Student: A glycine sits in a loop of this site, with no side chain to shield its backbone. Our target is an archaeal cupin domain-containing protein, and the binder is a nanobody.

Target: MKIINMRDLKEVSSSGERGQVIIIDCINEKDIVLGVREIGPNSMAPKRPHHHPLRQAMFVIEGTGFVTNGIERYRFKPGDFIVIDTNEEHYFESEGERVKMIEVRFP

Starting nanobody: QVQLQESGGGSVQAGGSLTLSCAASGYTFSDYYMGWFRQAPGKENEGVAAINPDGIGTTYADSVKGRFTISRDNAKDTVYLRMNSLKPEDTAIYYCASVKNFPRVREDWEYWGQGTQVTVSS

Structure prediction before any mutation:
Amino acid sequence: MKIINMRDLKEVSSSGERGQVIIIDCINEKDIVLGVREIGPNSMAPKRPHHHPLRQAMFVIEGTGFVTNGIERYRFKPGDFIVIDTNEEHYFESEGERVKMIEVRFP
Amino acid sequence: QVQLQESGGGSVQAGGSLTLSCAASGYTFSDYYMGWFRQAPGKENEGVAAINPDGIGTTYADSVKGRFTISRDNAKDTVYLRMNSLKPEDTAIYYCASVKNFPRVREDWEYWGQGTQVTVSS
Repeated sequence: MKIINMRDLKEVSSSGERGQVIIIDCINEKDIVLGVREIGPNSMAPKRPHHHPLRQAMFVIEGTGFVTNGIERYRFKPGDFIVIDTNEEHYFESEGERVKMIEVRFP
Repeated sequence: QVQLQESGGGSVQAGGSLTLSCAASGYTFSDYYMGWFRQAPGKENEGVAAINPDGIGTTYADSVKGRFTISRDNAKDTVYLRMNSLKPEDTAIYYCASVKNFPRVREDWEYWGQGTQVTVSS
């Protein structure tokens, strides 16, 4: 058993279409990812919309914004789960505050 | 000039199946996102499904997941919507749409067909 604070994990900065995304992974393996994603205010990420073969769930810790899959656009807020299907295209936008989310990818 | 032409609409009993086609011309089809939208009488136009240029990235409205399948054939410049287990609630005019860049809002969808009627009887 381990207890790891996210502040002790490596931060990786990635460019969005607008702004930066901070990526902090606790687990990053072939079939499982668990981490934190931070999107600055007034930002759009990832740099281009993407999809992947794993299922994905996000949990919003802080901030508000929008998520789109290309045919629907949803506003999210703290406490929301965002469930993304295998190969579903998706794209995040933040509003006037920083967004912090947990990301899980799994089979 | 870009043209999108839907076909394959019609009337079917609940639980039936239909496949819609949309033939595209006037642009490089394989560079574009393709989508299906529908509008029932007295309701707003809603997204049904979308597919990215490579044919792998797909999106479905929750109301159609597991029943509808979007696909494309880039050699024939055609996108398809296979509709199984049809319900009366699926009755609508179905529109094919196209956009070059990933749409953030519905208004980003650039080119539209004229629509094909689907009617599902109980």

Tutor: That is the target's Gly70, which lies against the binder's CDR3. Numbering runs sequentially along each chain, without an antibody scheme. The structures, and every verdict on whether binding rises, falls or holds, are computed rather than measured.

Student: Does F102H with R104P, both in CDR3, cost us any binding?

Tutor: Yes, predicted binding drops. Phe102 lies across target residues including Pro49, Gly70 and Tyr91, whereas histidine keeps only Pro49. Proline gives up Arg104's salt bridge to the target's Glu17 and its contacts with Met44 and Tyr91. Either loss could matter.

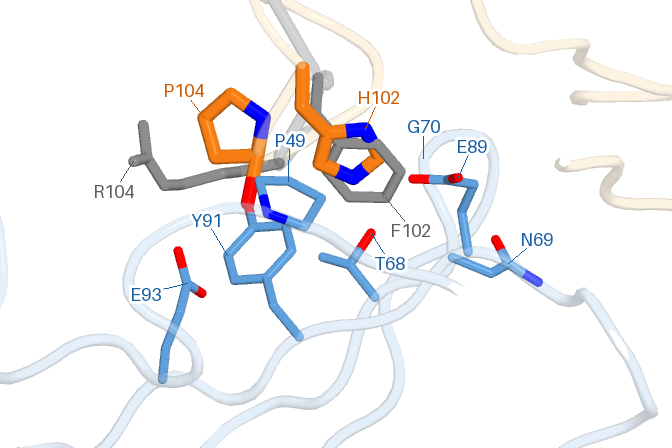
F102H and R104P near the target's Pro49, Gly70 and Tyr91, with old side chains gray, new ones orange and target residues blue. Each close-up shows one of several predicted models, with close polar atoms joined by dashes; the discussion ignores those that don't recur across predictions.

Student: Might N52S in CDR2, with R104F, make a weaker binder?

Tutor: Yes, weaker in the model. Asn52 hydrogen-bonds to the target's His51 and Glu89, which the shorter serine hardly reaches. Phe104 rests on the target's Thr68 and Tyr91 but cannot form a salt bridge.

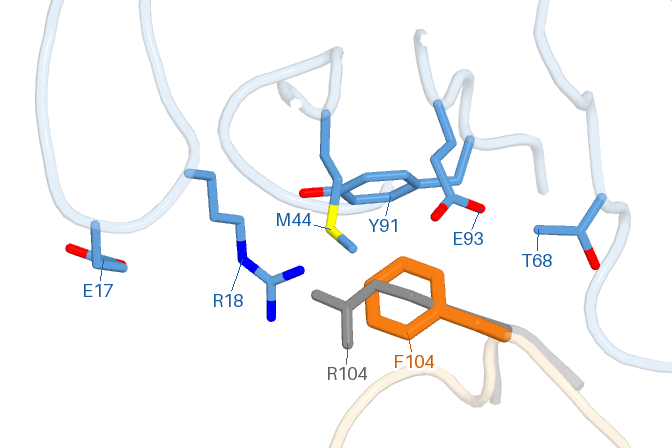
R104F beside the target's Glu17, Thr68 and Tyr91.

Student: Does the CDR2 variant T59V hold on as well as before?

Tutor: Yes, about as well, by prediction. Valine loses threonine's hydrogen bond to the target's Asn69 backbone, but its similar shape still fits against Asn69 and Ile71 and also meets Glu88. The starting design remains the current lead.

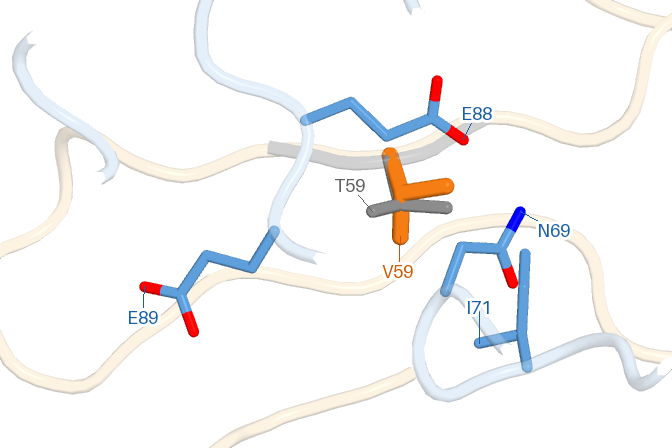
T59V beside the target's Asn69, Ile71 and Glu88.

Student: Would binding be better or worse after G57L in CDR2 with F102Y?

Tutor: Worse, the prediction says. Gly57 only grazes the target, while Phe102 is closely surrounded. Both substitutions add bulk, but this candidate has no reliably modelled placement, so crowding is only a guess.

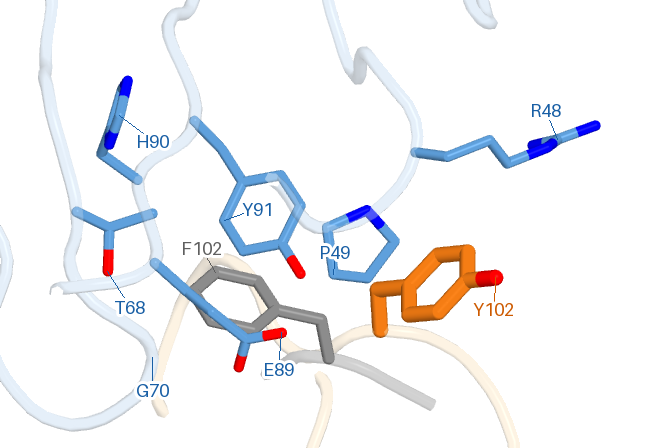
F102Y near the target's Pro49, Glu89 and Tyr91.

Student: With G57S and T58N, would CDR2 lose its grip?

Tutor: No, the expected grip stays about the same. Ser57 gains contact with the target's Glu89, while Asn58 loses Thr58's backbone hydrogen bond to the target's Asn87. These may offset each other, and neither is kept.

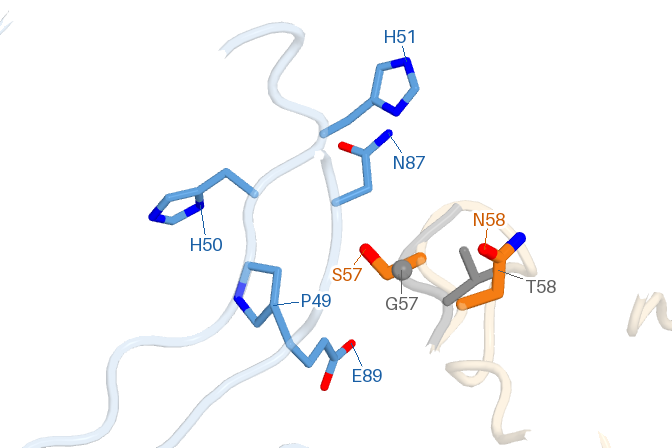
G57S and T58N near the target's His51, Asn87 and Glu89.

Student: Is there a cost to F102A with V105D in CDR3?

Tutor: No, there is a large predicted gain, and this becomes the current lead. Alanine gives up the ring's broad contact but nestles against the target's Arg48 and Pro49, its backbone hydrogen-bonding to Arg48. Asp105 keeps valine's contact with the target's Arg73, adds Glu72, and offers Arg73 an opposite charge. The binder's Tyr33 and Phe37 also reach the target's Glu89 and Ile71, respectively. The loop may settle better, though neither substitution can take the credit alone.

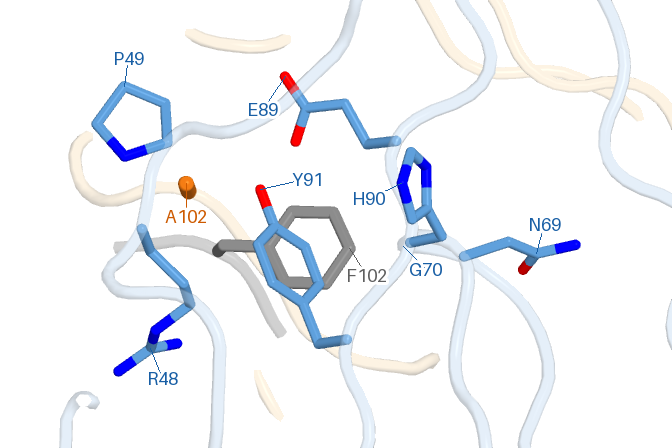
F102A beside the target's Arg48 and Pro49.

Student: Would Y33V in CDR1, with T59Y, weaken that lead?

Tutor: Yes, its predicted binding is far weaker. Valine cannot make Tyr33's hydrogen bond to the target's Glu89, and tyrosine may be too large for Thr59's place against the target's Asn69 and Ile71. No trustworthy arrangement emerges to check either idea.

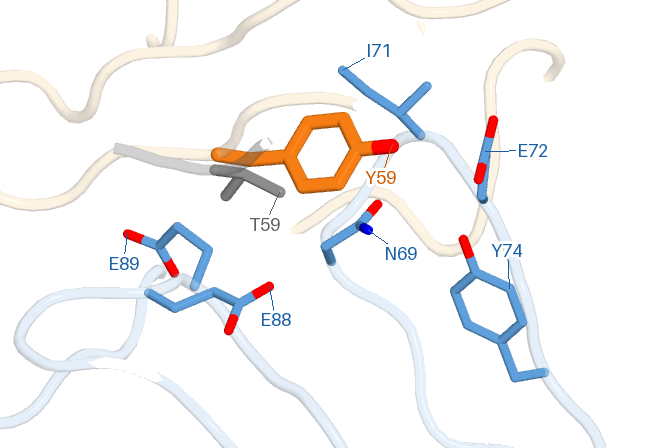
T59Y near the target's Asn69, Ile71 and Glu88.

Student: Does it hold as well with T58R plus E110K in CDR3?

Tutor: Yes, and even better in the model, so both join the current lead. Arg58 keeps the same backbone bond to the target's Asn87, and position 110 has no lasting target contact either way. The added positive charge might suit the site's acidic residues, but the contacts don't explain the gain.

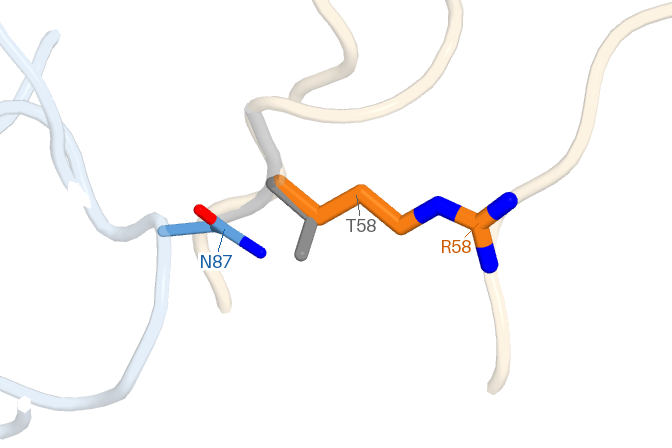
T58R beside the target's Asn87.

Student: Better or worse after the reversal R58T, together with A102T?

Tutor: Worse, as computed. Position 58 keeps its backbone bond. Thr102 retains alanine's contacts and adds the target's Tyr91, but the binder's Asp108 loses a salt bridge to the target's Arg48. The branched side chain may nudge CDR3, or the reversal may be responsible.

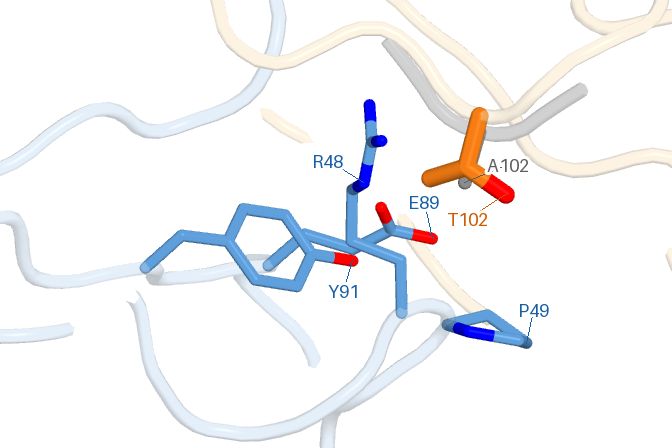
A102T near the target's Arg48, Pro49 and Tyr91.

Student: Would I56V loosen CDR2's grip?

Tutor: No, the predicted grip is about the same. One carbon smaller, valine loses the target's Asn87 but still leans on His51, so that extra reach seems dispensable. The current lead keeps isoleucine.

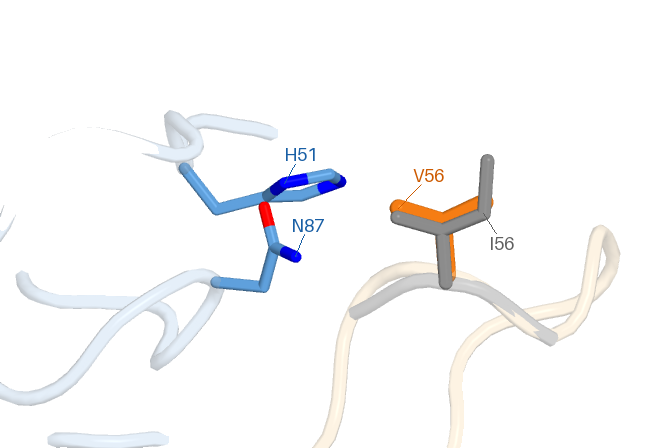
I56V beside the target's His51 and Asn87.

Student: Does P103Q in CDR3 cost anything?

Tutor: Yes, a great deal of predicted binding. Pro103 sits against the target's Gly70, which glutamine merely brushes. The binder's Ala102 also loses the target's Pro49, and its Arg104 loses the Glu17 salt bridge. Proline's rigid ring probably shapes the loop for its neighbours.

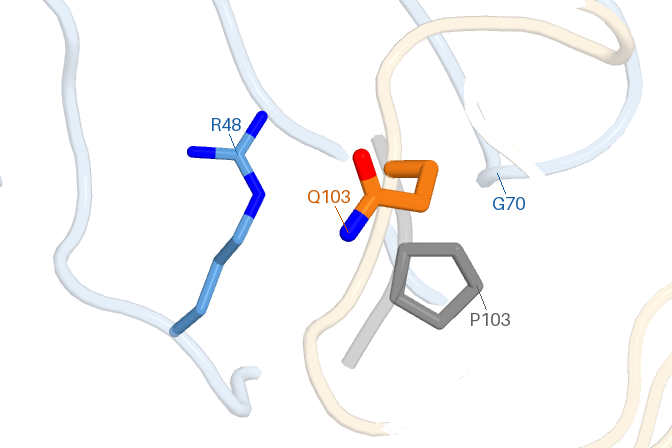
P103Q near the target's Arg48 and Gly70.

Student: Could G57R with R104L make it weaker?

Tutor: Yes, much weaker by prediction. Where glycine had no side chain, Arg57 brings a positive charge near the target's Lys47, which probably repels it. Leu104 preserves backbone bonds to the target's Thr68 and Gly70 but forfeits the Glu17 salt bridge.

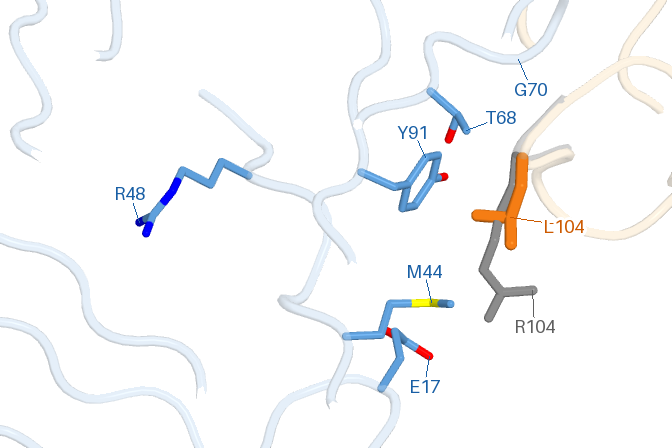
R104L near the target's Glu17, Met44, Thr68 and Gly70.

Student: Does R104Y alone hold on as well as the current lead?

Tutor: No, it is predicted to hold less well. Tyrosine lies on the target's Met44, Thr68 and Tyr91 and hydrogen-bonds to Glu93, but loses the Glu17 salt bridge and Gly70 backbone bond. The binder's Asp105 also loses its salt bridge to the target's Arg73. Arginine's charge and flexibility seem worth its closeness to the target's positive Arg48.

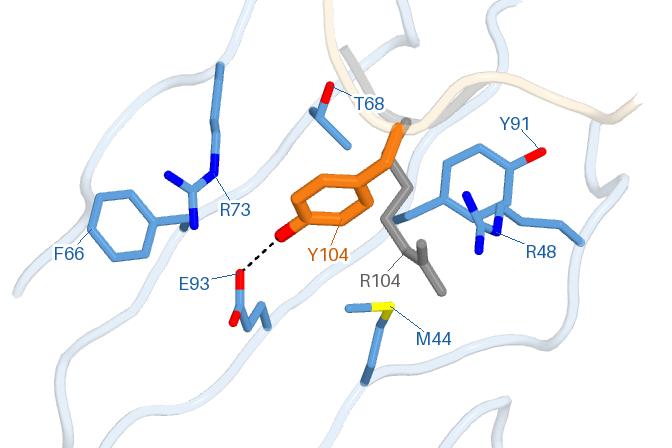
R104Y near the target's Met44, Thr68, Tyr91 and Glu93.

Student: Would A102D bind better or worse?

Tutor: Far worse, in the model. Aspartate keeps the backbone bond to the target's Arg48 but loses Pro49 and approaches the negative Glu17. Salt bridges from the binder's Arg104, Asp105 and Asp108 disappear, suggesting that a misplaced charge unsettles the whole loop.

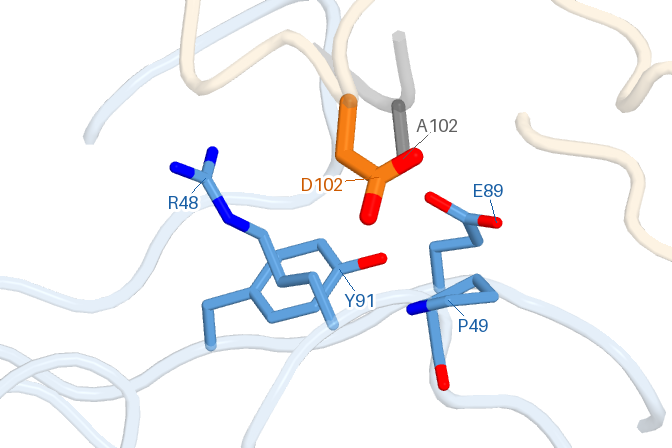
A102D beside the target's Arg48 and Pro49.

Student: If R58S were combined with R104L, would it lose grip?

Tutor: Yes, the computed grip loosens. Ser58 keeps the backbone bond to the target's Asn87. Leu104 covers the target's Met44 and Tyr91, but the salt bridges to Glu17 and Arg73 go. The drop is smaller than with G57R and R104L, hinting that Arg57 did harm of its own.

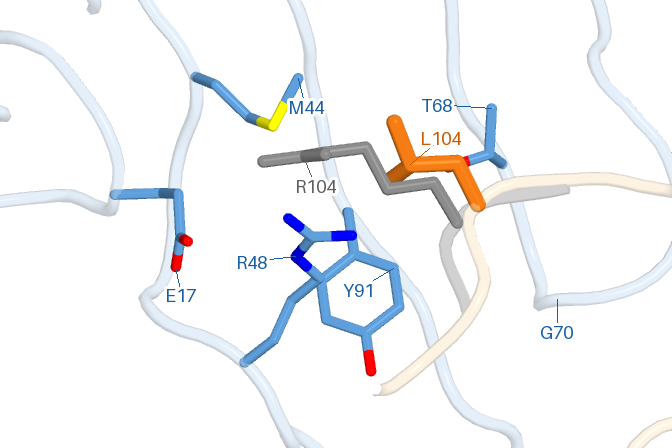
R104L among the target's Glu17, Met44, Arg48 and Tyr91.

Student: Does Y33F cost us any binding?

Tutor: No, predicted binding improves, making this the current lead. Without the hydroxyl, the ring leaves the target's Glu89 and rests on Pro49, a suitably nonpolar partner. The binder's Asn52 switches its hydrogen bond from the target's His51 to Glu89, and the binder's Asp54 takes up His51. Those CDR2 bonds also appear in poorer candidates, so the Pro49 contact may be what counts.

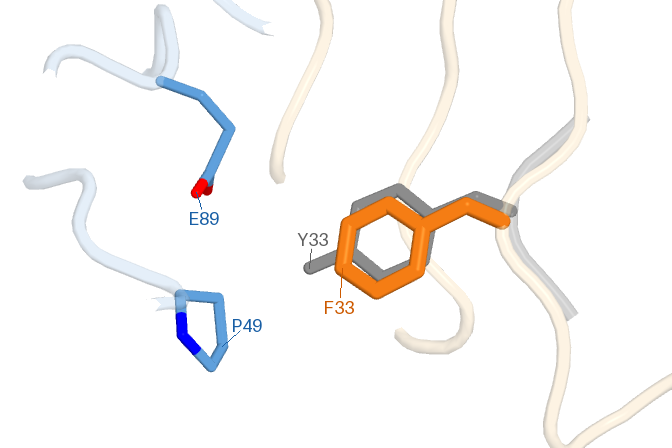
Y33F near the target's Pro49 and Glu89.

Student: Would R58K with P103L make a weaker binder?

Tutor: Yes, far weaker, as modelled. Lys58 keeps the charge and backbone bond, and Leu103 still touches the target's Gly70. Yet the binder's Phe33 loses the target's Pro49, and its Ala102 loses the bond to Arg48. As with glutamine, I suspect the missing proline, though lysine may contribute.

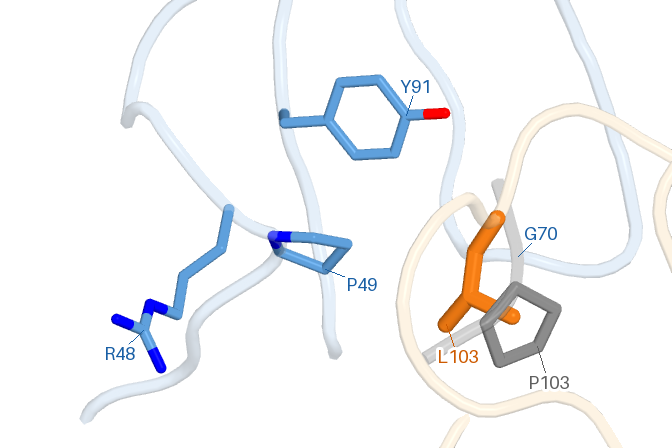
P103L near the target's Arg48, Pro49 and Gly70.

Student: Which design comes out best overall?

Tutor: The one carrying Y33F, T58R, F102A, V105D and E110K, which is predicted to bind far better than the start, with a confidently modelled interface.

Final nanobody: QVQLQESGGGSVQAGGSLTLSCAASGYTFSDYFMGWFRQAPGKENEGVAAINPDGIGRTYADSVKGRFTISRDNAKDTVYLRMNSLKPEDTAIYYCASVKNAPRDREDWKYWGQGTQVTVSS

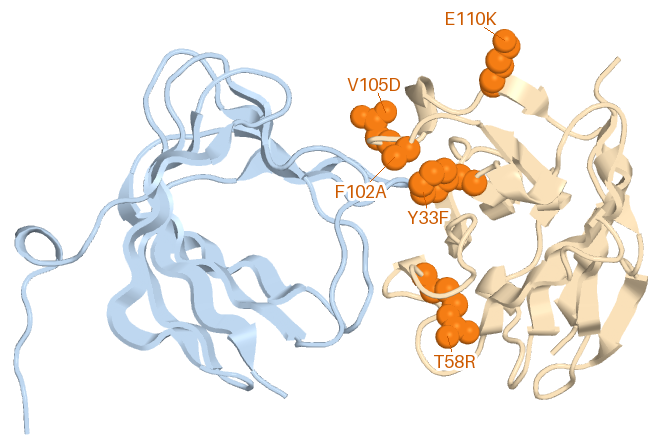
The final complex, with the target pale blue, the binder pale orange and the side chains that differ from the start as orange spheres.

Student: So what does this target want from a binder?

Tutor: The predictions favor a precisely shaped CDR3: a small, uncharged residue at 102 against the target's Arg48 and Pro49, proline at 103 over Gly70, and arginine at 104. In the final model, that arginine bonds through its backbone to the target's Thr68 to Gly70 stretch and pairs with Glu93, rather than Glu17. The binder's Asp105 and Asp108 supply negative partners for the target's Arg73 and Arg48.

Outside CDR3, they favor phenylalanine at 33 on the target's Pro49, with the polar Asn52 and Asp54 meeting its Glu89 and His51. Position 58 bonds through its backbone, and arginine there with lysine at 110 is preferred for unclear reasons. Valine is tolerated at 56 and 59. The predictions argue against an acid at 102 and against replacing Pro103 or Arg104. Bulky residues at 57 or 59 also look risky, though those appear only alongside other substitutions.